# Reshaping a nanobody for a phage connector protein

The target is a phage gp6-like head-tail connector protein from Intestinimonas butyriciproducens. Its site is a mostly helical surface where tyrosine, leucine and methionine side chains lie among charged ones.

Target sequence: MDADKLARLKAYMHAEDEEDGLLCSLYEAAVTYLSGAGISDTPARASLYELAAFGLTLGYYDEMRRTDQDNPRVEENPALRRIINQLKLGEPGVL

Starting nanobody sequence: EVQLVESGGGVVQPGGSLRLSCVASRITFRLAVMAWYRQTPGNQRDWLATILPTGKQYYADSVKGRFTVSRDNAKNTVYLQMNSLRPEDTALYYCRDLNLRYWGQGTLVTVSS

Here is the predicted structure of the unmutated complex.
């Protein structure tokens, strides 16, 4: 994960510097999921892809700190679902 | 449809051990981010542990040093080894796929004399 992307991720999540290793690991897991779903990171859709990867990363992070099921901040994220669906429809195998 | 099936729960004395299993179907398990939770008699589900596709593990402070999460990708299974069990560990235990956000049905662990 390059330094510019890490800085944008930390800004997106309002994360502190001492968590860089955790954030990199969670981001790698997000990219792994998107790749397994057949979603490619291309220049034409780099911003949309980054939103999907950052959204998944935030979801993992928040679930790791969750101790109250009555306050679902990331339980249902329709914006992330729409972004992932748009990326899938843009894949060459989806005509 | 995704199914997560927990097993291995039971009744055990304080200080005892149990190993929970969660078998996943209809997911690409080797790519999954898997986690364990428990629900105590306060109807709260607390996060316990997360294991990444790389095998990296993260734990809640309440179970660190006593519980170990692991995965076997060939069997589509995530495990929770629970040692030095205490009465406050009595709960319904759930696994979850954090990408798809499905819950399992849970397996009951009772720690009592």
């Amino acid at each position: 994960m390059d330094a510019d992307k890490l800085a944008r991720l930390k800004a997106y999540m309002h994360a502190e510097d001492e968590e860089d290793g955790l954030l990199c690991s969670l981001y790698e897991a997000a990219v792994t999921y998107l790749s397994g779903a057949g979603i490619s990171d291309t220049p034409a859709r780099a911003s949309l892809y980054e939103l999907a990867a950052f959204g998944l990363t935030l979801g993992y992070y928040d679930e790791m700190r969750r101790t109250d099921q009555d306050n679902p901040r990331v339980e249902e994220n329709p914006a992330l679902r729409r972004i992932i669906n748009q990326l899938k429809l843009g894949e060459p195998g989806v005509l | 449809e995704v199914q997560l099936v927990e097993s291995g729960g039971g009744v055990v004395q304080p200080g005892g051990s149990l190993r929970l299993s969660c078998v996943a179907s209809r997911i690409t398990f080797r790519l999954a981010v898997m986690a364990w939770y428990r629900q105590t008699p306060g109807n709260q589900r607390d996060w316990l542990a997360t294991i990444l596709p790389t095998g990296k593990q993260y734990y809640a402070d309440s179970v660190k040093g006593r519980f170990t999460v692991s995965r076997d990708n060939a069997k589509n299974t995530v495990y929770l080894q629970m040692n030095s069990l205490r009465p406050e560990d009595t709960a319904l235990y759930y696994c979850r796929d954090l990408n798809l956000r499905y819950w399992g049905q849970g397996t009951l662990v009772t720690v009592s004399s």

Numbering runs sequentially along each chain, without an antibody scheme, and residues belong to the nanobody unless marked as the target's. CDR1, CDR2 and CDR3 are its binding loops. Every structure here is computed, and every verdict on binding is a prediction from a modelled interface, with nothing measured.

## 1. What do Val33Phe, Thr50Lys and Leu100Val do?

Prediction: They are expected to diminish binding sharply.

In the starting design, Val33 in CDR1 rests on target Tyr60, Thr50 in CDR2 meets target Met64, and Leu100 in CDR3 grazes target Tyr33. The variant cannot be placed reliably, so crowding by the ring or burial of lysine's charge is only a possibility.

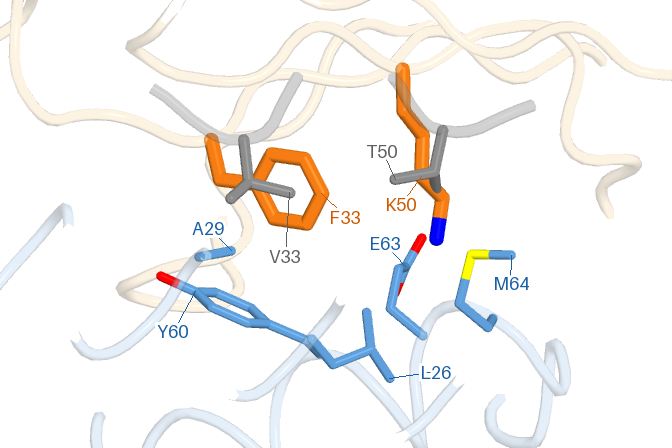
Val33Phe and Thr50Lys near target Tyr60 and Met64, with old side chains gray, new ones orange and target residues blue. Only one of the repeated predictions is pictured each time, with dashes for its possible hydrogen bonds; the text follows the consensus of the predictions, so the two can differ.

## 2. How do Thr50Lys, Arg96Asn and Leu98Ile fare?

Prediction: The variant scores far below the start.

Arg96 in CDR3 forms a salt bridge with target Glu63, while Leu98 lies against target Tyr60 and Glu63. Neutral asparagine cannot keep that charge pairing, though no dependable pose shows the new contacts.

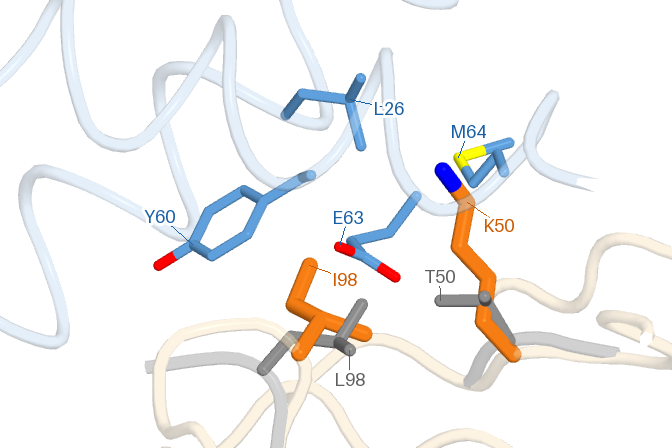
Thr50Lys and Leu98Ile overlaid on the earlier pose, beside target Tyr60, Glu63 and Met64.

## 3. What about Leu52Lys with Leu100Phe?

Prediction: The modelled interaction gets much weaker.

Leu52 in CDR2 sits against target Ser25 and Leu26. A charge may suit that partly greasy patch poorly, but the variant's placement is uncertain and the phenylalanine could also contribute.

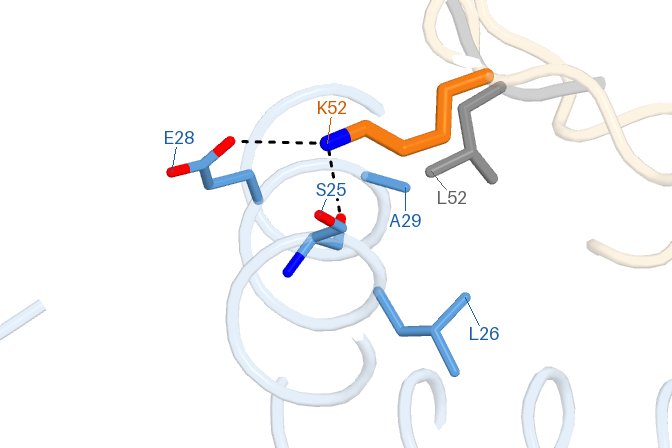
Leu52Lys near target Ser25 and Leu26.

## 4. What follows from Leu98Ile, Asn99Tyr and Arg101Gly?

Prediction: This CDR3 combination is computed to be highly unfavorable.

Asn99 touches target Tyr33 and hydrogen-bonds to target Tyr60, and Arg101 makes a salt bridge to target Glu63. With no trustworthy pose for the variant, the cause stays open.

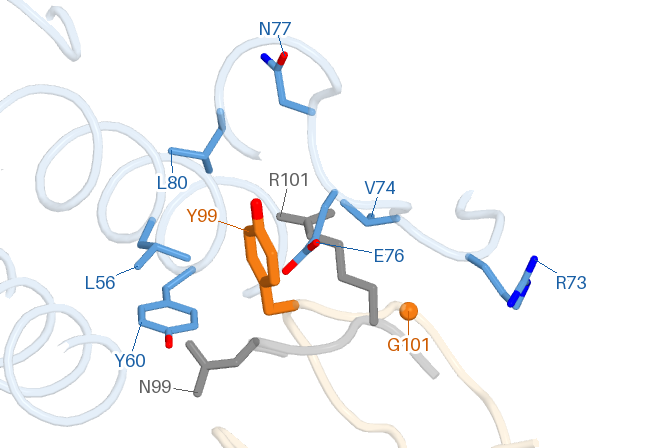
Asn99Tyr and Arg101Gly with target Leu56, Tyr60 and Glu76.

## 5. How do Thr28Ala and Leu31Tyr compare?

Prediction: The pair is predicted to boost binding, and this variant becomes the current lead.

In CDR1, Leu31 touches target Gly36, whereas Tyr31 covers target Thr32 as well. Leu52 also picks up target Ala29. Position 28 makes no lasting contact before or after, so the likelier contributor is the broad ring, which can lie close to a glycine. Neither replacement is tested alone.

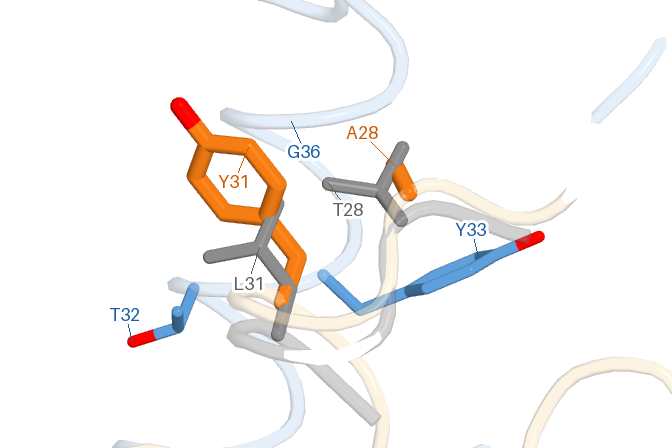
Leu31Tyr and Thr28Ala with target Thr32, Tyr33 and Gly36.

## 6. What do Asn99Ile, Leu100Trp and Arg101Tyr bring?

Prediction: The variant scores far below the current lead.

Trp100 hydrogen-bonds to target Tyr33 and reaches target Arg81 and Ile84, while Tyr101 lies along target Val74 to Glu76. However, position 99 loses its hydrogen bond, position 101 its salt bridge, and framework Trp47 its contact with target Glu63. The added packing apparently cannot compensate.

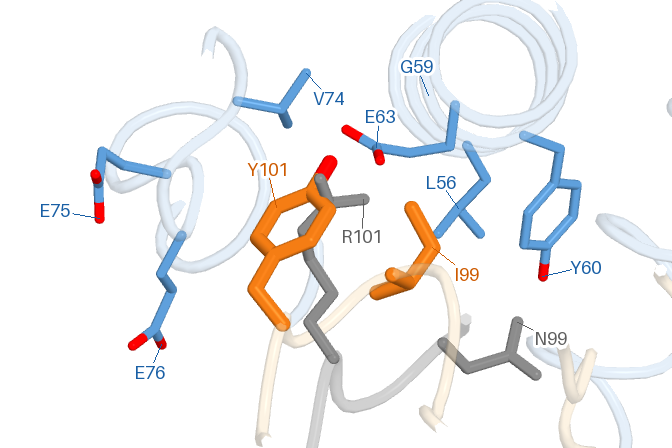
Arg101Tyr and Asn99Ile among target Tyr60, Glu63 and Val74.

## 7. Where do Tyr58Met, Asn99Tyr and Arg101Leu land?

Prediction: The result is inferior by the score.

Met58 in CDR2 keeps tyrosine's contacts with target Leu22 and Met64. Tyr99 leaves target Tyr60 for target Leu56, Leu80 and Ile84, and Leu101 touches target Glu63 without pairing charges. The nanobody shifts and Leu52 loses target Leu26, perhaps to accommodate the larger residue 99.

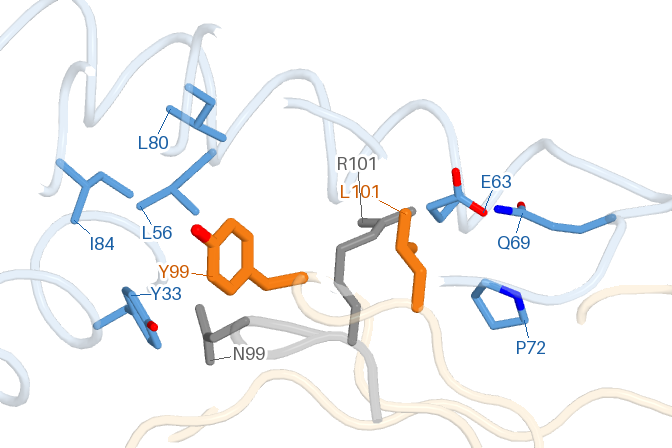
Asn99Tyr and Arg101Leu near target Leu56, Glu63 and Leu80.

## 8. What happens with Ala32Ile, Asn99Asp and Arg101Gly?

Prediction: The modelled interaction gets stronger, and all three join the current lead.

Ala32 in CDR1 has no stable partner, but Ile32 reaches target Tyr33, and Leu100 now settles against that ring too. Asp99, similar in shape to asparagine, preserves the hydrogen bond to target Tyr60. Gly101 gives up the salt bridge to target Glu63, and Leu98 also parts from that glutamate. Hydrophobic packing around target Tyr33 plausibly outweighs these losses, although the replacements cannot be credited separately.

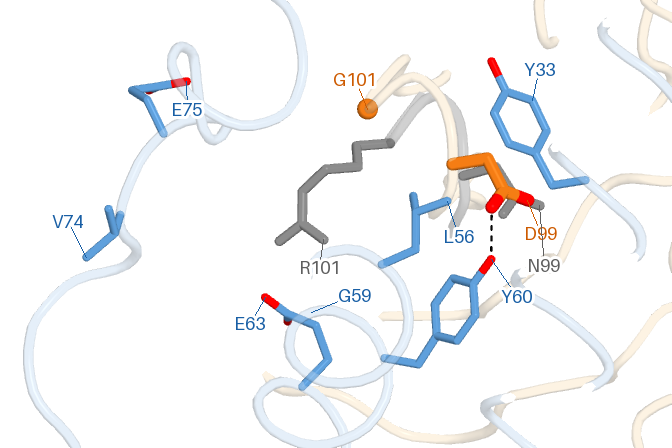
Asn99Asp and Arg101Gly beside target Tyr33, Tyr60 and Glu63.

## 9. How do Tyr31Gly, Tyr58Lys and Leu100Ile perform?

Prediction: They are expected to diminish binding greatly.

The variant removes the rings covering target Thr32 and Gly36 and target Leu22 and Met64. Lost packing is a reasonable guess, but no convincing pose emerges.

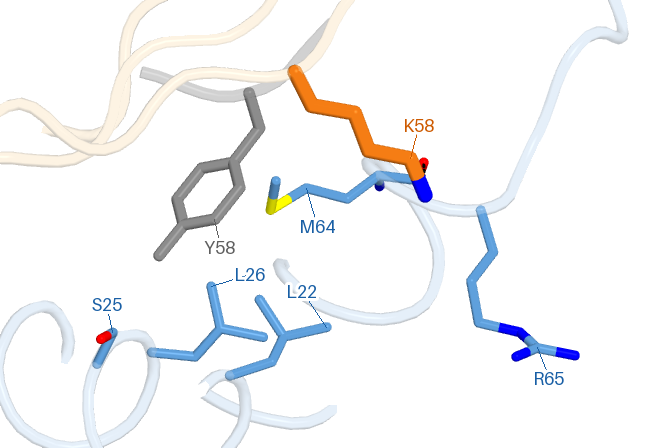
Tyr58Lys near target Leu22 and Met64.

## 10. What is the effect of Ile32Val and Tyr58Leu?

Prediction: The variant is far inferior by the score.

Val32 still meets target Tyr33, and Leu58 still meets target Leu22 and Met64. Smaller side chains may fill these spaces less well, but the contacts do not explain so large a drop.

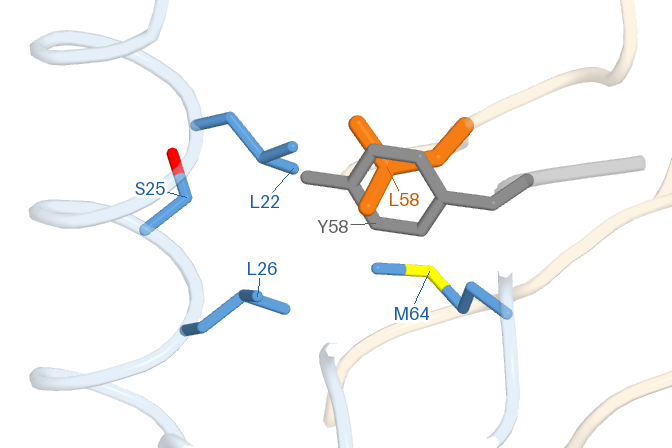
Tyr58Leu beside target Leu22, Leu26 and Met64.

## 11. What comes of Tyr31His and Thr54Ile?

Prediction: The pair is computed to be strongly unfavorable.

Histidine offers a smaller, more polar ring where Tyr31 covers target Thr32 and Gly36. Isoleucine puts a nonpolar group where Thr54 in CDR2 brushes target Glu28. Either could matter, as the new arrangement is unresolved.

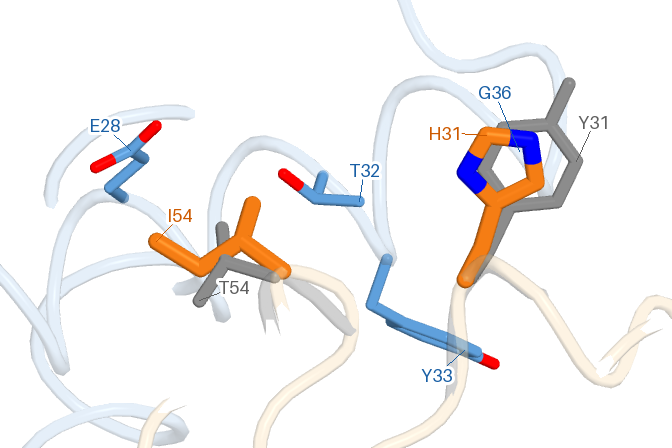
Tyr31His and Thr54Ile overlaid on the earlier pose, near target Glu28, Thr32 and Gly36.

## 12. How does Tyr58Lys work with Leu100Met?

Prediction: The modelled interaction gets weaker.

Lys58 retains target Met64 but loses target Leu22, suggesting that a flexible, charged chain covers this hydrophobic pair less well than a ring. Met100 stays on target Tyr33 but lacks Leu100's backbone hydrogen bond to target Arg81.

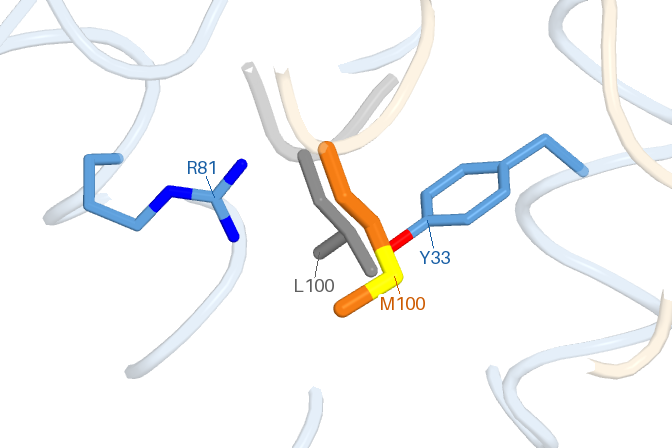
Leu100Met with target Tyr33 and Arg81.

## 13. What changes with Tyr31Thr, Arg96Ser and Leu100Tyr?

Prediction: The variant scores far below the current lead.

Thr31 and Tyr100 keep their predecessors' packing partners, but the backbone bond to target Arg81 disappears. Ser96 trades the salt bridge with target Glu63 for a hydrogen bond to target Arg73. With Arg101 already gone, leaving that glutamate without a countercharge is probably costly.

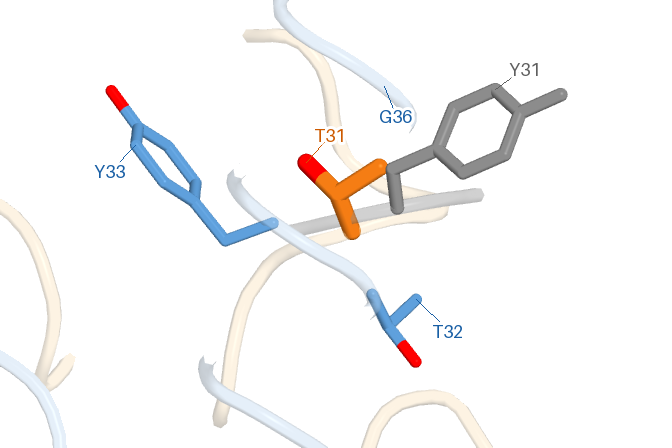
Tyr31Thr near target Thr32 and Gly36.

## 14. What about Tyr31Gln, Val33Pro and Leu100Phe?

Prediction: Together they are predicted to diminish binding steeply.

The old side chains contact target Thr32, Tyr60 and Tyr33, respectively. Proline might distort the CDR1 backbone, though the model is too uncertain to show it.

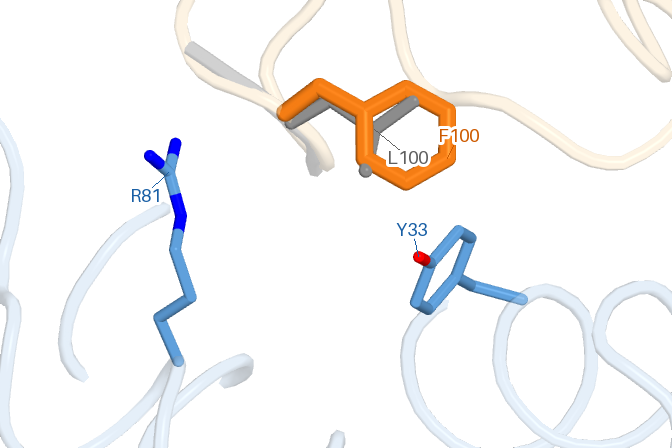
Leu100Phe overlaid on the earlier pose, beside target Tyr33 and Arg81.

## 15. How do Val33Leu, Arg96Asn and Leu100Trp turn out?

Prediction: The modelled interaction becomes far weaker.

These add bulk at positions facing target Tyr60 and Tyr33 and remove the charge paired with target Glu63. Both effects could hurt, but there is no reliable pose to distinguish them.

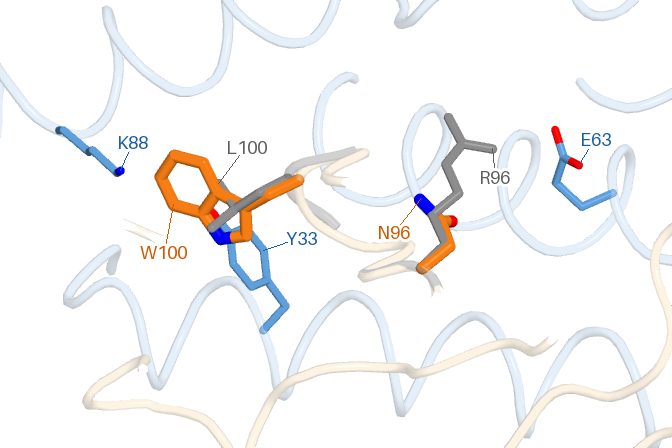
Leu100Trp and Arg96Asn overlaid on the earlier pose, with target Tyr33 and Glu63.

## 16. What results from Val33Leu, Leu98Tyr and Asp99Ser?

Prediction: The combination is computed to be very unfavorable.

All three original residues touch target Tyr60. Two larger side chains may crowd it, and serine may be too short for the hydrogen bond. This remains conjecture, since the variant has no clear placement.

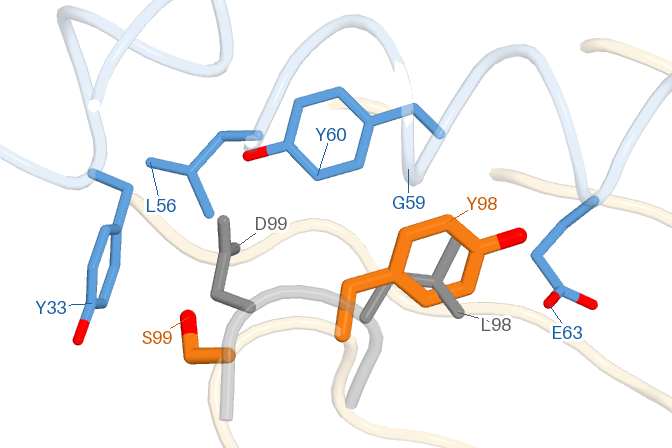
Asp99Ser and Leu98Tyr overlaid on the earlier pose, near target Tyr33, Tyr60 and Glu63.

## What this target wants

Variant 8 is the best overall, carrying Thr28Ala, Leu31Tyr, Ala32Ile, Asn99Asp and Arg101Gly. It scores far above the start, with moderate confidence in its predicted interface.

Final sequence: EVQLVESGGGVVQPGGSLRLSCVASRIAFRYIVMAWYRQTPGNQRDWLATILPTGKQYYADSVKGRFTVSRDNAKNTVYLQMNSLRPEDTALYYCRDLDLGYWGQGTLVTVSS

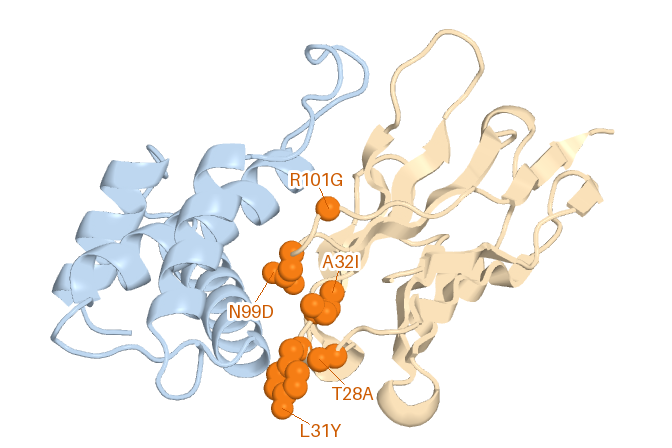
The final complex, with the target pale blue, the nanobody pale orange and side chains changed from the start as orange spheres.

The predictions favor tyrosine at 31 over target Thr32 and Gly36, and at 58 across target Leu22 and Met64. They favor aliphatic side chains around the target's own rings: Ile32 and Leu100 on target Tyr33, and Val33 and Leu98 on target Tyr60. Compact Asp99 supplies a hydrogen bond to target Tyr60, while Arg96 and framework Tyr37 give target Glu63 its polar partners. Arg101 is dispensable in this combination.

Variants score lower when they include lysine at 50, 52 or 58, an aromatic ring at 99 or 100, extra bulk at 33, or loss of Arg96. Each of these comes alongside other replacements, so they are patterns to be wary of, with no single cause established.